The target was a protein from Roseobacteraceae annotated as dihydrodipicolinate reductase, or possibly one domain of it. Its binding site comprised a helix face, a strand residue and nearby loops, and the binder was a 120-residue nanobody.

Target sequence: MPKTLFSTTLALMLLTTSALAQDFDRIDSEPEFRALALDKTLYLGDTQVTVHDKGAMTVVFKGKEITGTWQWEDGFFCRILKSYSTKADCQLWEYDGTDFRIARDKGNGQAFVYTVQPE

Starting nanobody: QVQLVESGGGVVQPGRSLRLSCAASGFISNVLTTGWYRQAPGKQRELVASIYSKSGRLNYADSVKGRFTISRDNSKNTMYLQMNSLKPEDTAVYYCATLGIEDGYRAEYWGQGTQVTVSS

Predicted structure:
Amino acid sequence: MPKTLFSTTLALMLLTTSALAQDFDRIDSEPEFRALALDKTLYLGDTQVTVHDKGAMTVVFKGKEITGTWQWEDGFFCRILKSYSTKADCQLWEYDGTDFRIARDKGNGQAFVYTVQPE
Amino acid sequence: QVQLVESGGGVVQPGRSLRLSCAASGFISNVLTTGWYRQAPGKQRELVASIYSKSGRLNYADSVKGRFTISRDNSKNTMYLQMNSLKPEDTAVYYCATLGIEDGYRAEYWGQGTQVTVSS
Repeated sequence: MPKTLFSTTLALMLLTTSALAQDFDRIDSEPEFRALALDKTLYLGDTQVTVHDKGAMTVVFKGKEITGTWQWEDGFFCRILKSYSTKADCQLWEYDGTDFRIARDKGNGQAFVYTVQPE
Repeated sequence: QVQLVESGGGVVQPGRSLRLSCAASGFISNVLTTGWYRQAPGKQRELVASIYSKSGRLNYADSVKGRFTISRDNSKNTMYLQMNSLKPEDTAVYYCATLGIEDGYRAEYWGQGTQVTVSS
């Protein structure tokens, strides 16, 4: 009995709308960024990022700790990872009440969602 | 200056409900999050539920999902925690807390706590 029911249009709508409906809001100022993010370890798979006071940060990538510096400039988090590059990457940081979404190149680059708990 | 005052705690039997209130006095001009925390004897304080101010997004600890509901009445400057299907492991001092920004710095405000005891 060939029953291709189009009554599963709800499933299609769930797959498309739910995946696109992330409620992230831009972190608009350095005080807001500091209040939300300072001294929290953020996770993306095995990568860990911690932003410290006084413009310091650490990244753990593939088991290696990388140190860096950061400044808040014109609504972006701008950082340099010392062992990786001397050029700053200015990032758009967003928050949804739990997780951070971070996009490189002032929001024009690749974006990743970091969690405050390991996976 | 901001003061948070919890109320609604008490002693109840397992399976019953309580509603906690957190009344805020004073103005909090730059609220980022507000929520409920609890601390049981001998344990660390843990987040129970929170509201992210920009979006209104709610977050719950896994242990309370489906049983507890956080809500807010902005006209009364009051936050609530509706606690249904209470279990003995919910026994704790419950605190309301608000995270904000004052003069460019992180500002945390905490209530004094209200005791919730769930026992037969």

On the target, the site included the loop from Q22 to D28, helical residues P31, E32, A35 and L36, loop residue K40, strand residue Y95 and the loop from D96 to T98. Numbering is sequential along each chain and follows no antibody scheme. All structures and binding effects were computed from models of the complex, not measured. Each mutant was made from, and compared with, the best nanobody so far, called the working design.

The first mutant changed R to P at position 57 in CDR2, where arginine formed a salt bridge with target D23, lay against D96 and hydrogen-bonded to its backbone. This edit was predicted to hurt binding severely. No reliable pose emerged, plausibly because proline cannot replace those polar contacts and also restricts the backbone.

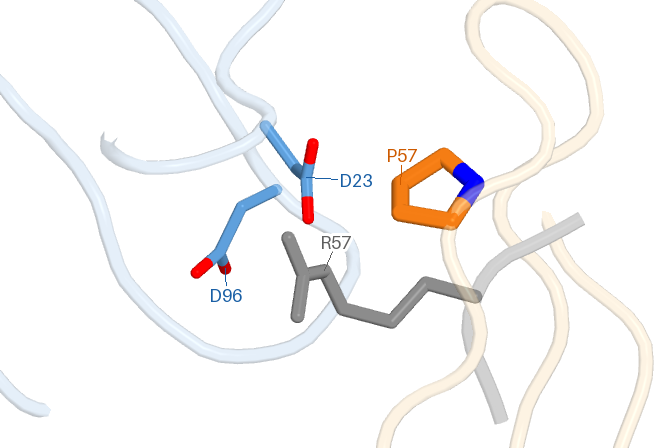
R to P at position 57, with the old side chain in gray, the new one in orange and target D23 and D96 in blue. These views use one predicted model apiece and draw its polar contacts as dashes; a bond that most other predictions lack is treated as absent in the text.

Next, T to E at position 34 was paired with Y to N at position 52. Binder T34 had no consistent partner, whereas Y52 rested on target Y95, D96 and G97. The computed verdict on binding was a large loss. The nanobody could not be placed confidently. Lost aromatic packing or added negative charge near an acidic site could have been responsible.

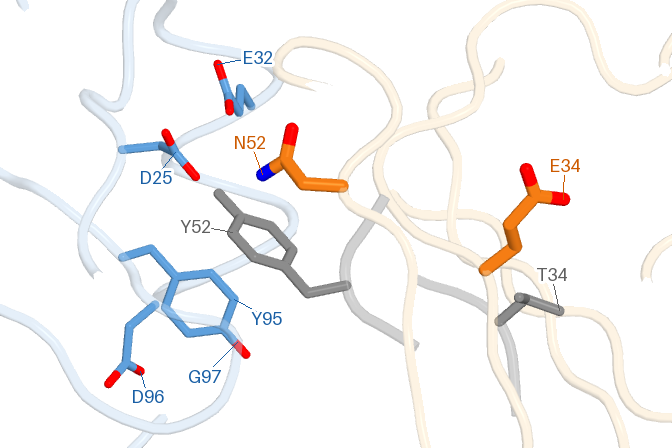
Y to N at position 52 and T to E at position 34, with target D25, E32, Y95, D96 and G97.

The edit R to I at position 57 again replaced the arginine that engaged target D23 and D96. The model indicated a weaker interface. Isoleucine still touched both residues, and hydrogen bonds appeared from binder Y52 to target E32 and from binder N59 to the target D96 backbone. These apparently did not make up for the arginine's charge and hydrogen bonding.

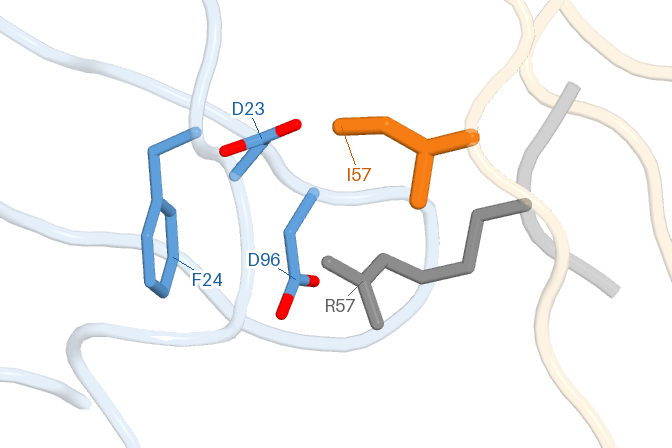
R to I at position 57, with target D23, F24 and D96.

Another mutant combined Y to A at position 52 with K to E at position 54. The tyrosine covered target Y95 to G97, while the lysine contacted target D25, hydrogen-bonded to the R26 backbone and formed salt bridges with D28 and E32. The modeled complex suggested much looser binding. Its pose was uncertain, consistent with lost packing and a glutamate facing acidic residues, although the two effects were not separated.

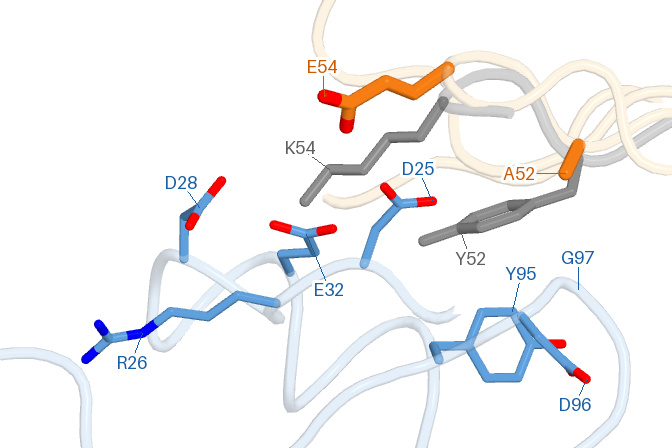
K to E at position 54 and Y to A at position 52, overlaid on the earlier pose with target D25, D28, E32 and Y95.

The edit Y to R at position 52 replaced the ring lying on target Y95, D96 and G97. It was predicted to help binding. Arginine kept that packing and added salt bridges to target D25 and E32, while binder S55 and N59 gained hydrogen bonds to target D25 and the D96 backbone, respectively. Its long chain probably stood in for the ring while its charged tip reached the acids. This mutant became the working design.

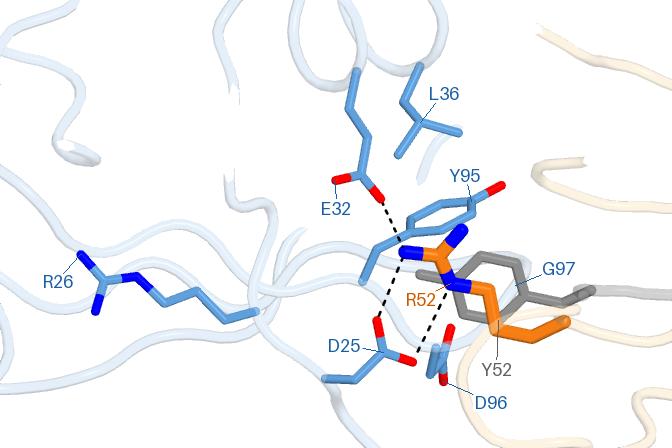
Y to R at position 52, with target D25, E32, Y95, D96 and G97.

In CDR3, A to Y at position 107 altered a residue with no persistent target contact. The predicted result was a large loss of binding. Tyrosine found no steady partner either, so the contacts did not explain the outcome.

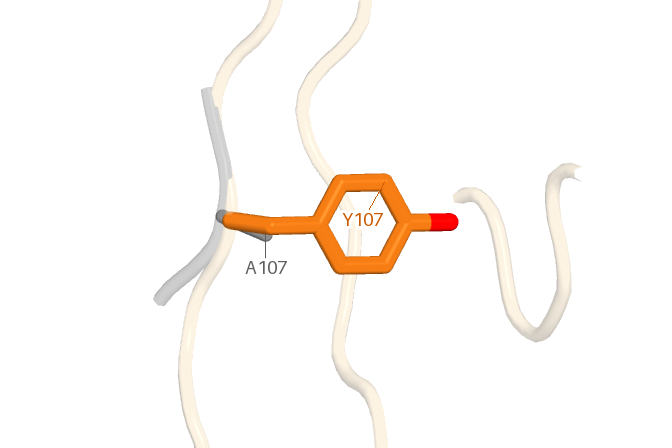
A to Y at position 107, with the old binder overlaid on the new pose and no target residue close enough to draw.

The edit G to Y at position 104 put a side chain where glycine only grazed target P31. According to the model, interface strength stayed about the same. Tyrosine settled against P31, but this contact seemed to add little, and glycine was retained.

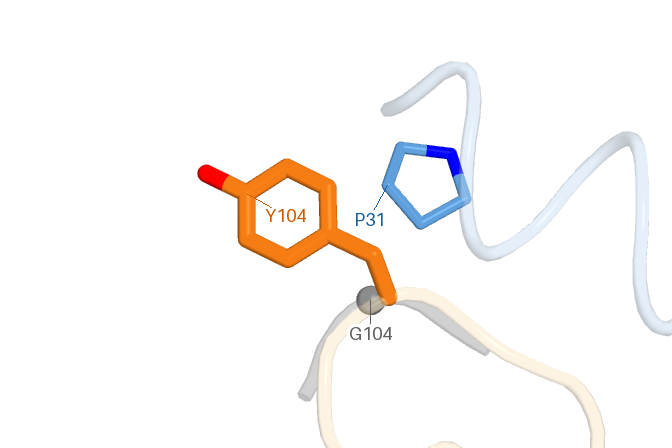
G to Y at position 104, with target P31.

The reversion R to Y at position 52 was combined with G to A at position 104. The arginine had bridged to target D25 and E32, and the glycine had brushed P31. Modeling suggested looser binding than in the working design. Alanine contacted P31, and tyrosine kept the packing but not the salt bridges. Binder S55 also lost its hydrogen bond to target D25, and binder R57 its hold on D23. Since position 104 had tolerated a larger residue, the reversion was the likelier cause.

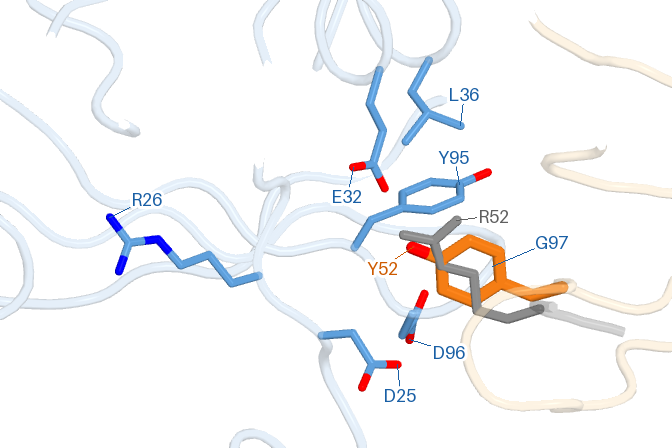
R to Y at position 52, with target D25, E32, Y95, D96 and G97.

The next mutant carried S to L at position 50 and S to D at position 55. Binder S50 lightly touched target G97 and T98, and S55 hydrogen-bonded to target D25. Together, the edits were predicted to hurt binding greatly. No dependable pose was found. Aspartate may have repelled D25, or leucine may have crowded the target loop.

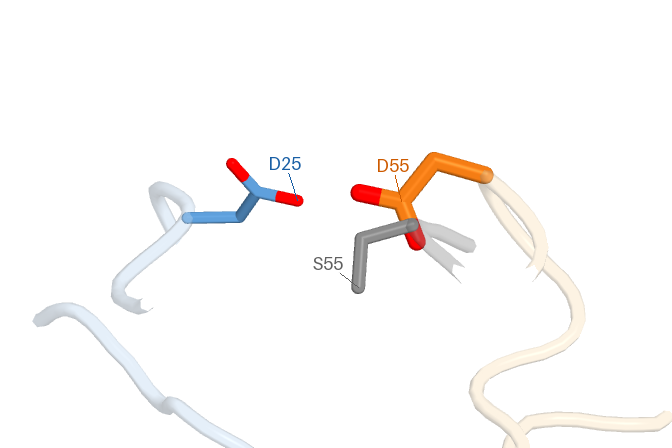
S to D at position 55, with target D25.

The edit L to N at position 32 accompanied R to L at position 106. The CDR1 leucine sat against target E32 and L36, while the arginine lay on target A35 and hydrogen-bonded to its backbone, near the like-charged K40. The computed call was a large loss of binding. The pose was unresolved, perhaps because both edits disturbed contacts with the helix, one hydrophobic and the other partly polar.

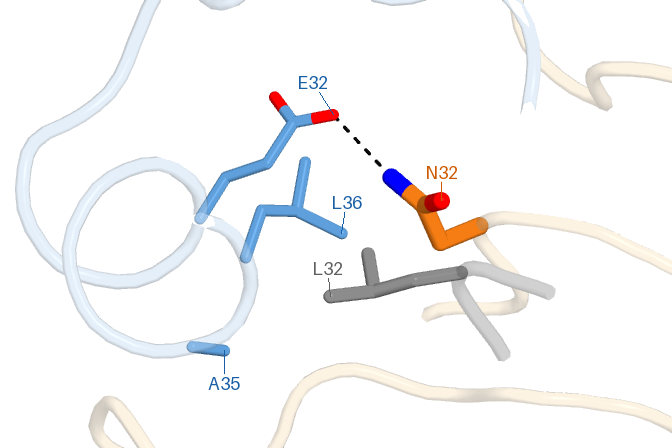
L to N at position 32, with target E32, A35 and L36.

In CDR2, S to K at position 55 was made with R to K at position 57. The serine hydrogen-bonded to target D25, and the arginine by then formed salt bridges with D23 and D96. The model indicated a stronger interface. Binder K55 lay along target F24 and D25 and hydrogen-bonded to the F24 backbone. Binder K57 still touched D23 and D96 but bridged only to D96. Added reach and positive charge beside the acidic loop may have helped, though neither edit was made alone. Both entered the working design.

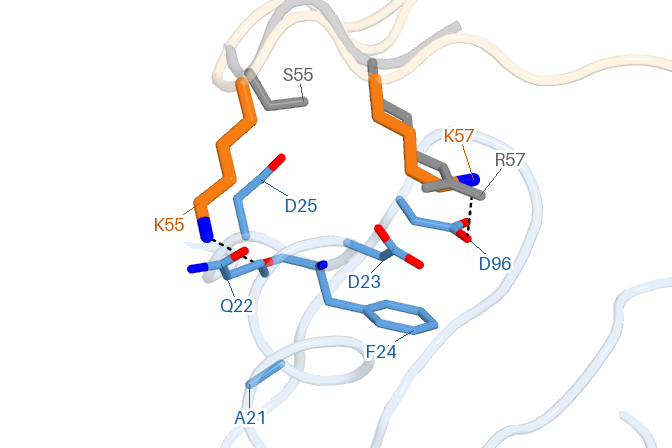
R to K at position 57 and S to K at position 55, with target Q22, D23, F24, D25 and D96.

The edits T to R at position 33 and G to S at position 104 changed residues in marginal contact with target Y95 and P31, respectively. The modeled complex pointed to far looser binding. No trustworthy pose remained. Arginine may have been too bulky at position 33, though the serine could not be excluded. Extra positive charge was evidently no guarantee of improvement.

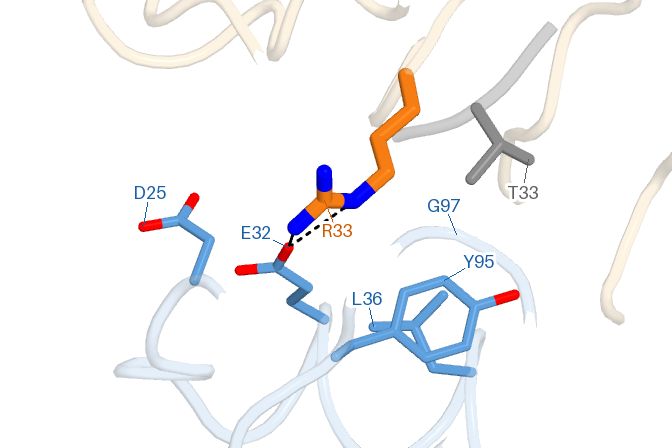
T to R at position 33, with target D25, E32, L36, Y95 and G97.

A double reversion made R to Y at position 52 and K to S at position 55. The arginine had paired with target D25 and E32, and the lysine had engaged F24 and D25. This combination was predicted to hurt binding badly. Tyrosine preserved the packing without the salt bridges, and serine only skimmed target D23 and D25. This supported the inference that long, basic side chains suited this part of the site.

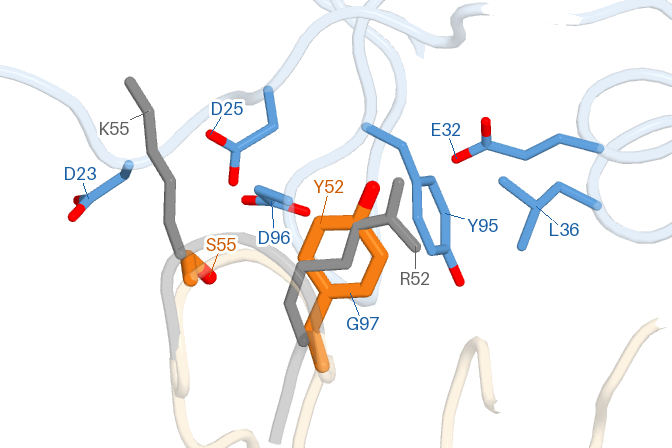
R to Y at position 52 and K to S at position 55, with target D23, D25, E32, Y95 and D96.

Next came L to D at position 32 with K to P at position 54. The leucine contacted target E32 and L36, and the lysine engaged target D25, R26, D28 and E32. The prediction for binding was a large loss. The complex had no well-defined pose. Aspartate probably brought like charge toward E32, while proline removed salt bridges and may have distorted CDR2. Either edit could have sufficed.

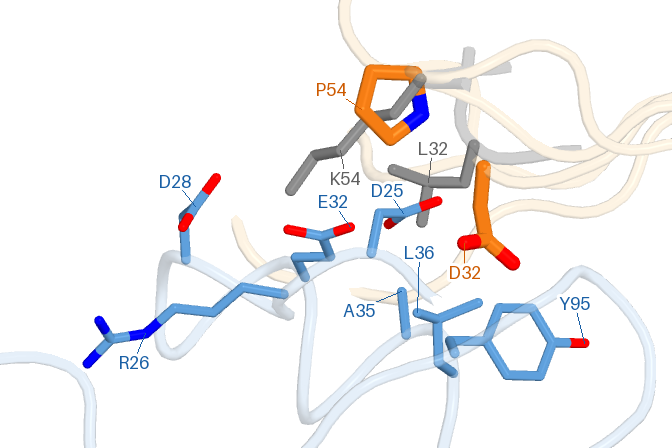
K to P at position 54 and L to D at position 32, overlaid on the earlier pose with target D25, R26, D28, E32 and L36.

The edit R to Q at position 52 was paired with L to P at position 99. The arginine spanned target D25, E32 and Y95 to G97, whereas the leucine just reached A35 and L36. The model reported a much weaker interface. It could not position the nanobody reliably. Neutral glutamine cannot form salt bridges, and proline may also have reshaped the base of CDR3.

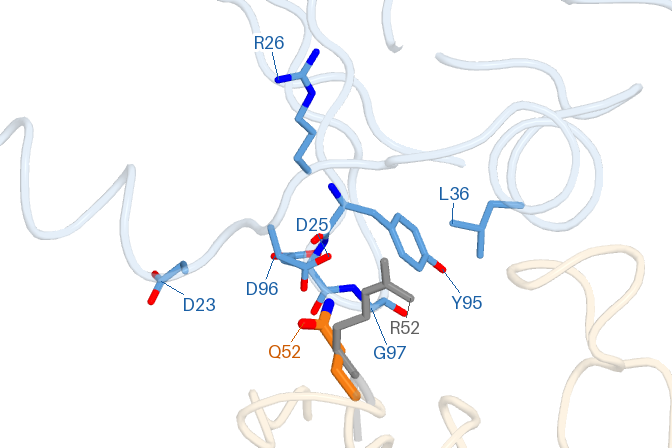
R to Q at position 52, overlaid on the earlier pose with target D25, Y95, D96 and G97.

The edit I to V at position 101 shortened a side chain resting on target P31 and E32. The modeled complex suggested essentially unchanged binding. Valine kept only the P31 contact, implying that packing against E32 from this position mattered little. Isoleucine stayed in the working design.

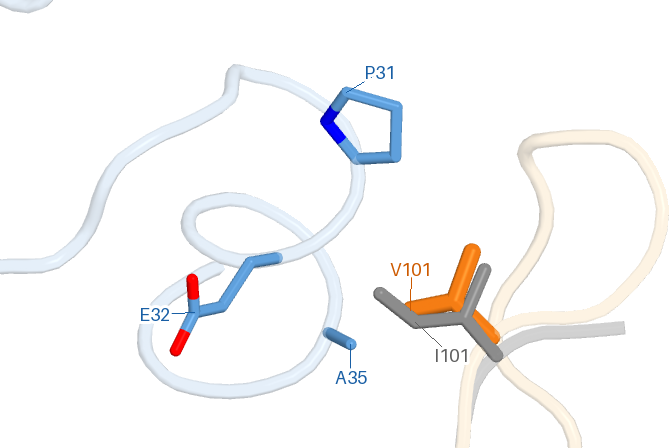
I to V at position 101, with target P31, E32 and A35.

Another mutant joined K to R at position 54 with N to V at position 59. The lysine bridged to target D28 and E32 and hydrogen-bonded to the R26 backbone, while the asparagine hydrogen-bonded to the target D96 backbone and touched T98. These edits were predicted to hurt binding sharply. No convincing pose was obtained, although charge was conserved. The broader tip of arginine may have fitted poorly, or valine's inability to form a side-chain hydrogen bond may have mattered.

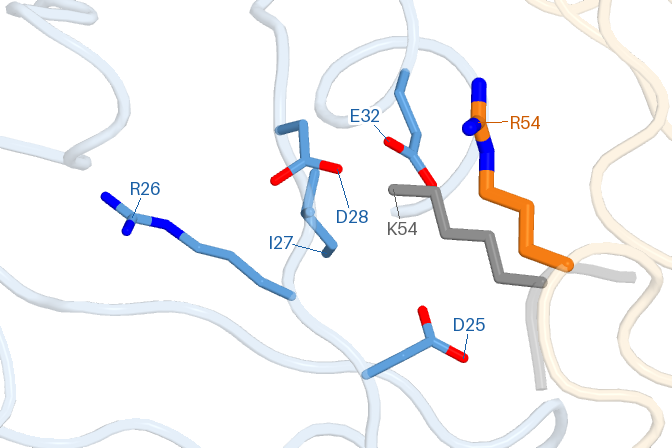
K to R at position 54, overlaid on the earlier pose with target D25, R26, I27, D28 and E32.

The edit E to R at position 102 reversed the charge of a CDR3 residue lacking any stable target contact. The computed verdict was no appreciable change in binding. Arginine likewise found no lasting partner, which probably accounted for the result, and the edit was not kept.

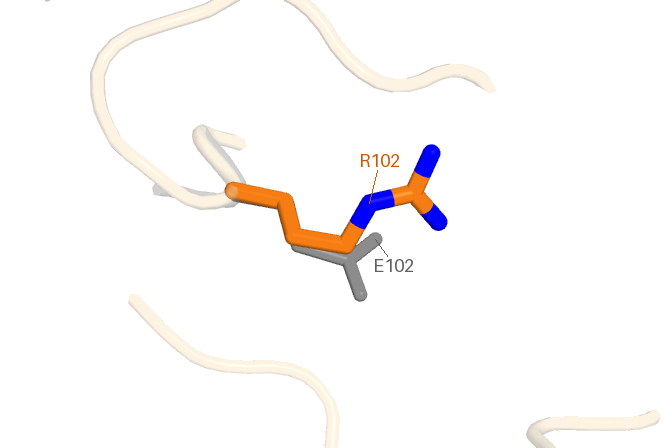
E to R at position 102, with no target residue close enough to draw.

The same edit, E to R at position 102, was then combined with Y to K at position 105. Neither original residue contacted the target consistently. The model indicated a stronger interface. Neither new residue made steady contact, and binder R106 now lay near the like-charged target K40, so the contacts did not explain the gain. Because the edit at 102 had been neutral alone, the lysine appeared to be needed, by itself or with the arginine, perhaps through long-range attraction to the acidic site. Both edits were kept.

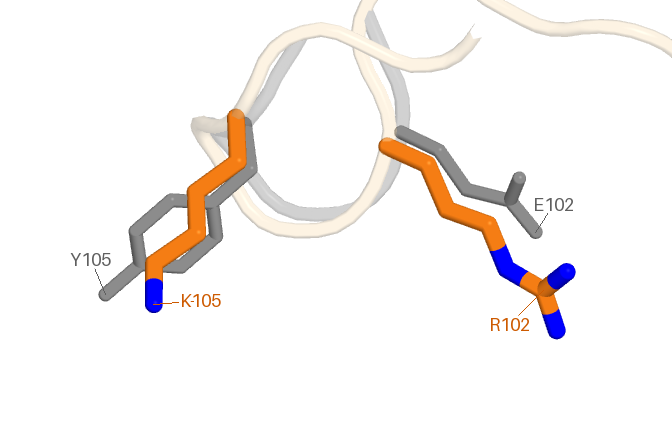
E to R at position 102 and Y to K at position 105, with no target residue close enough to draw.

This mutant was the best design overall, with a confidently modeled interface and far better predicted binding than the starting nanobody. It carried Y to R at position 52, S to K at position 55, R to K at position 57, E to R at position 102 and Y to K at position 105.

Final nanobody: QVQLVESGGGVVQPGRSLRLSCAASGFISNVLTTGWYRQAPGKQRELVASIRSKKGKLNYADSVKGRFTISRDNSKNTMYLQMNSLKPEDTAVYYCATLGIRDGKRAEYWGQGTQVTVSS

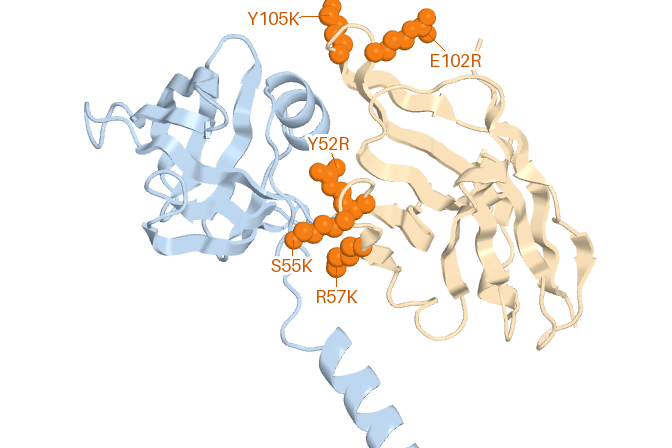
The whole final complex, with the target in pale blue, the binder in pale orange and side chains that differ from the start as orange spheres.

Overall, the predictions favored a basic CDR2 set against the target's acidic residues. Arginine at binder position 52 combined packing on target Y95 to G97 with salt bridges to D25 and E32. Lysine was favored at binder position 54, facing target D28 and E32, at 55, reaching the Q22 and F24 backbones, and at 57, paired with D96. Binder N59 supplied a hydrogen bond to the target D96 backbone. Along the target helix, the favored designs kept binder L32 and R106, with isoleucine or valine tolerated at position 101. The basic pair at binder positions 102 and 105 also helped, without steady contact.

The predictions disfavored proline or isoleucine at position 57, tyrosine in place of arginine at 52, and tyrosine at 107. They also went against mutants with acidic residues at 32, 34, 54 or 55, bulkier residues at 33 or 50, or proline at 54 or 99, although each of these came with a second edit and its individual effect remained uncertain.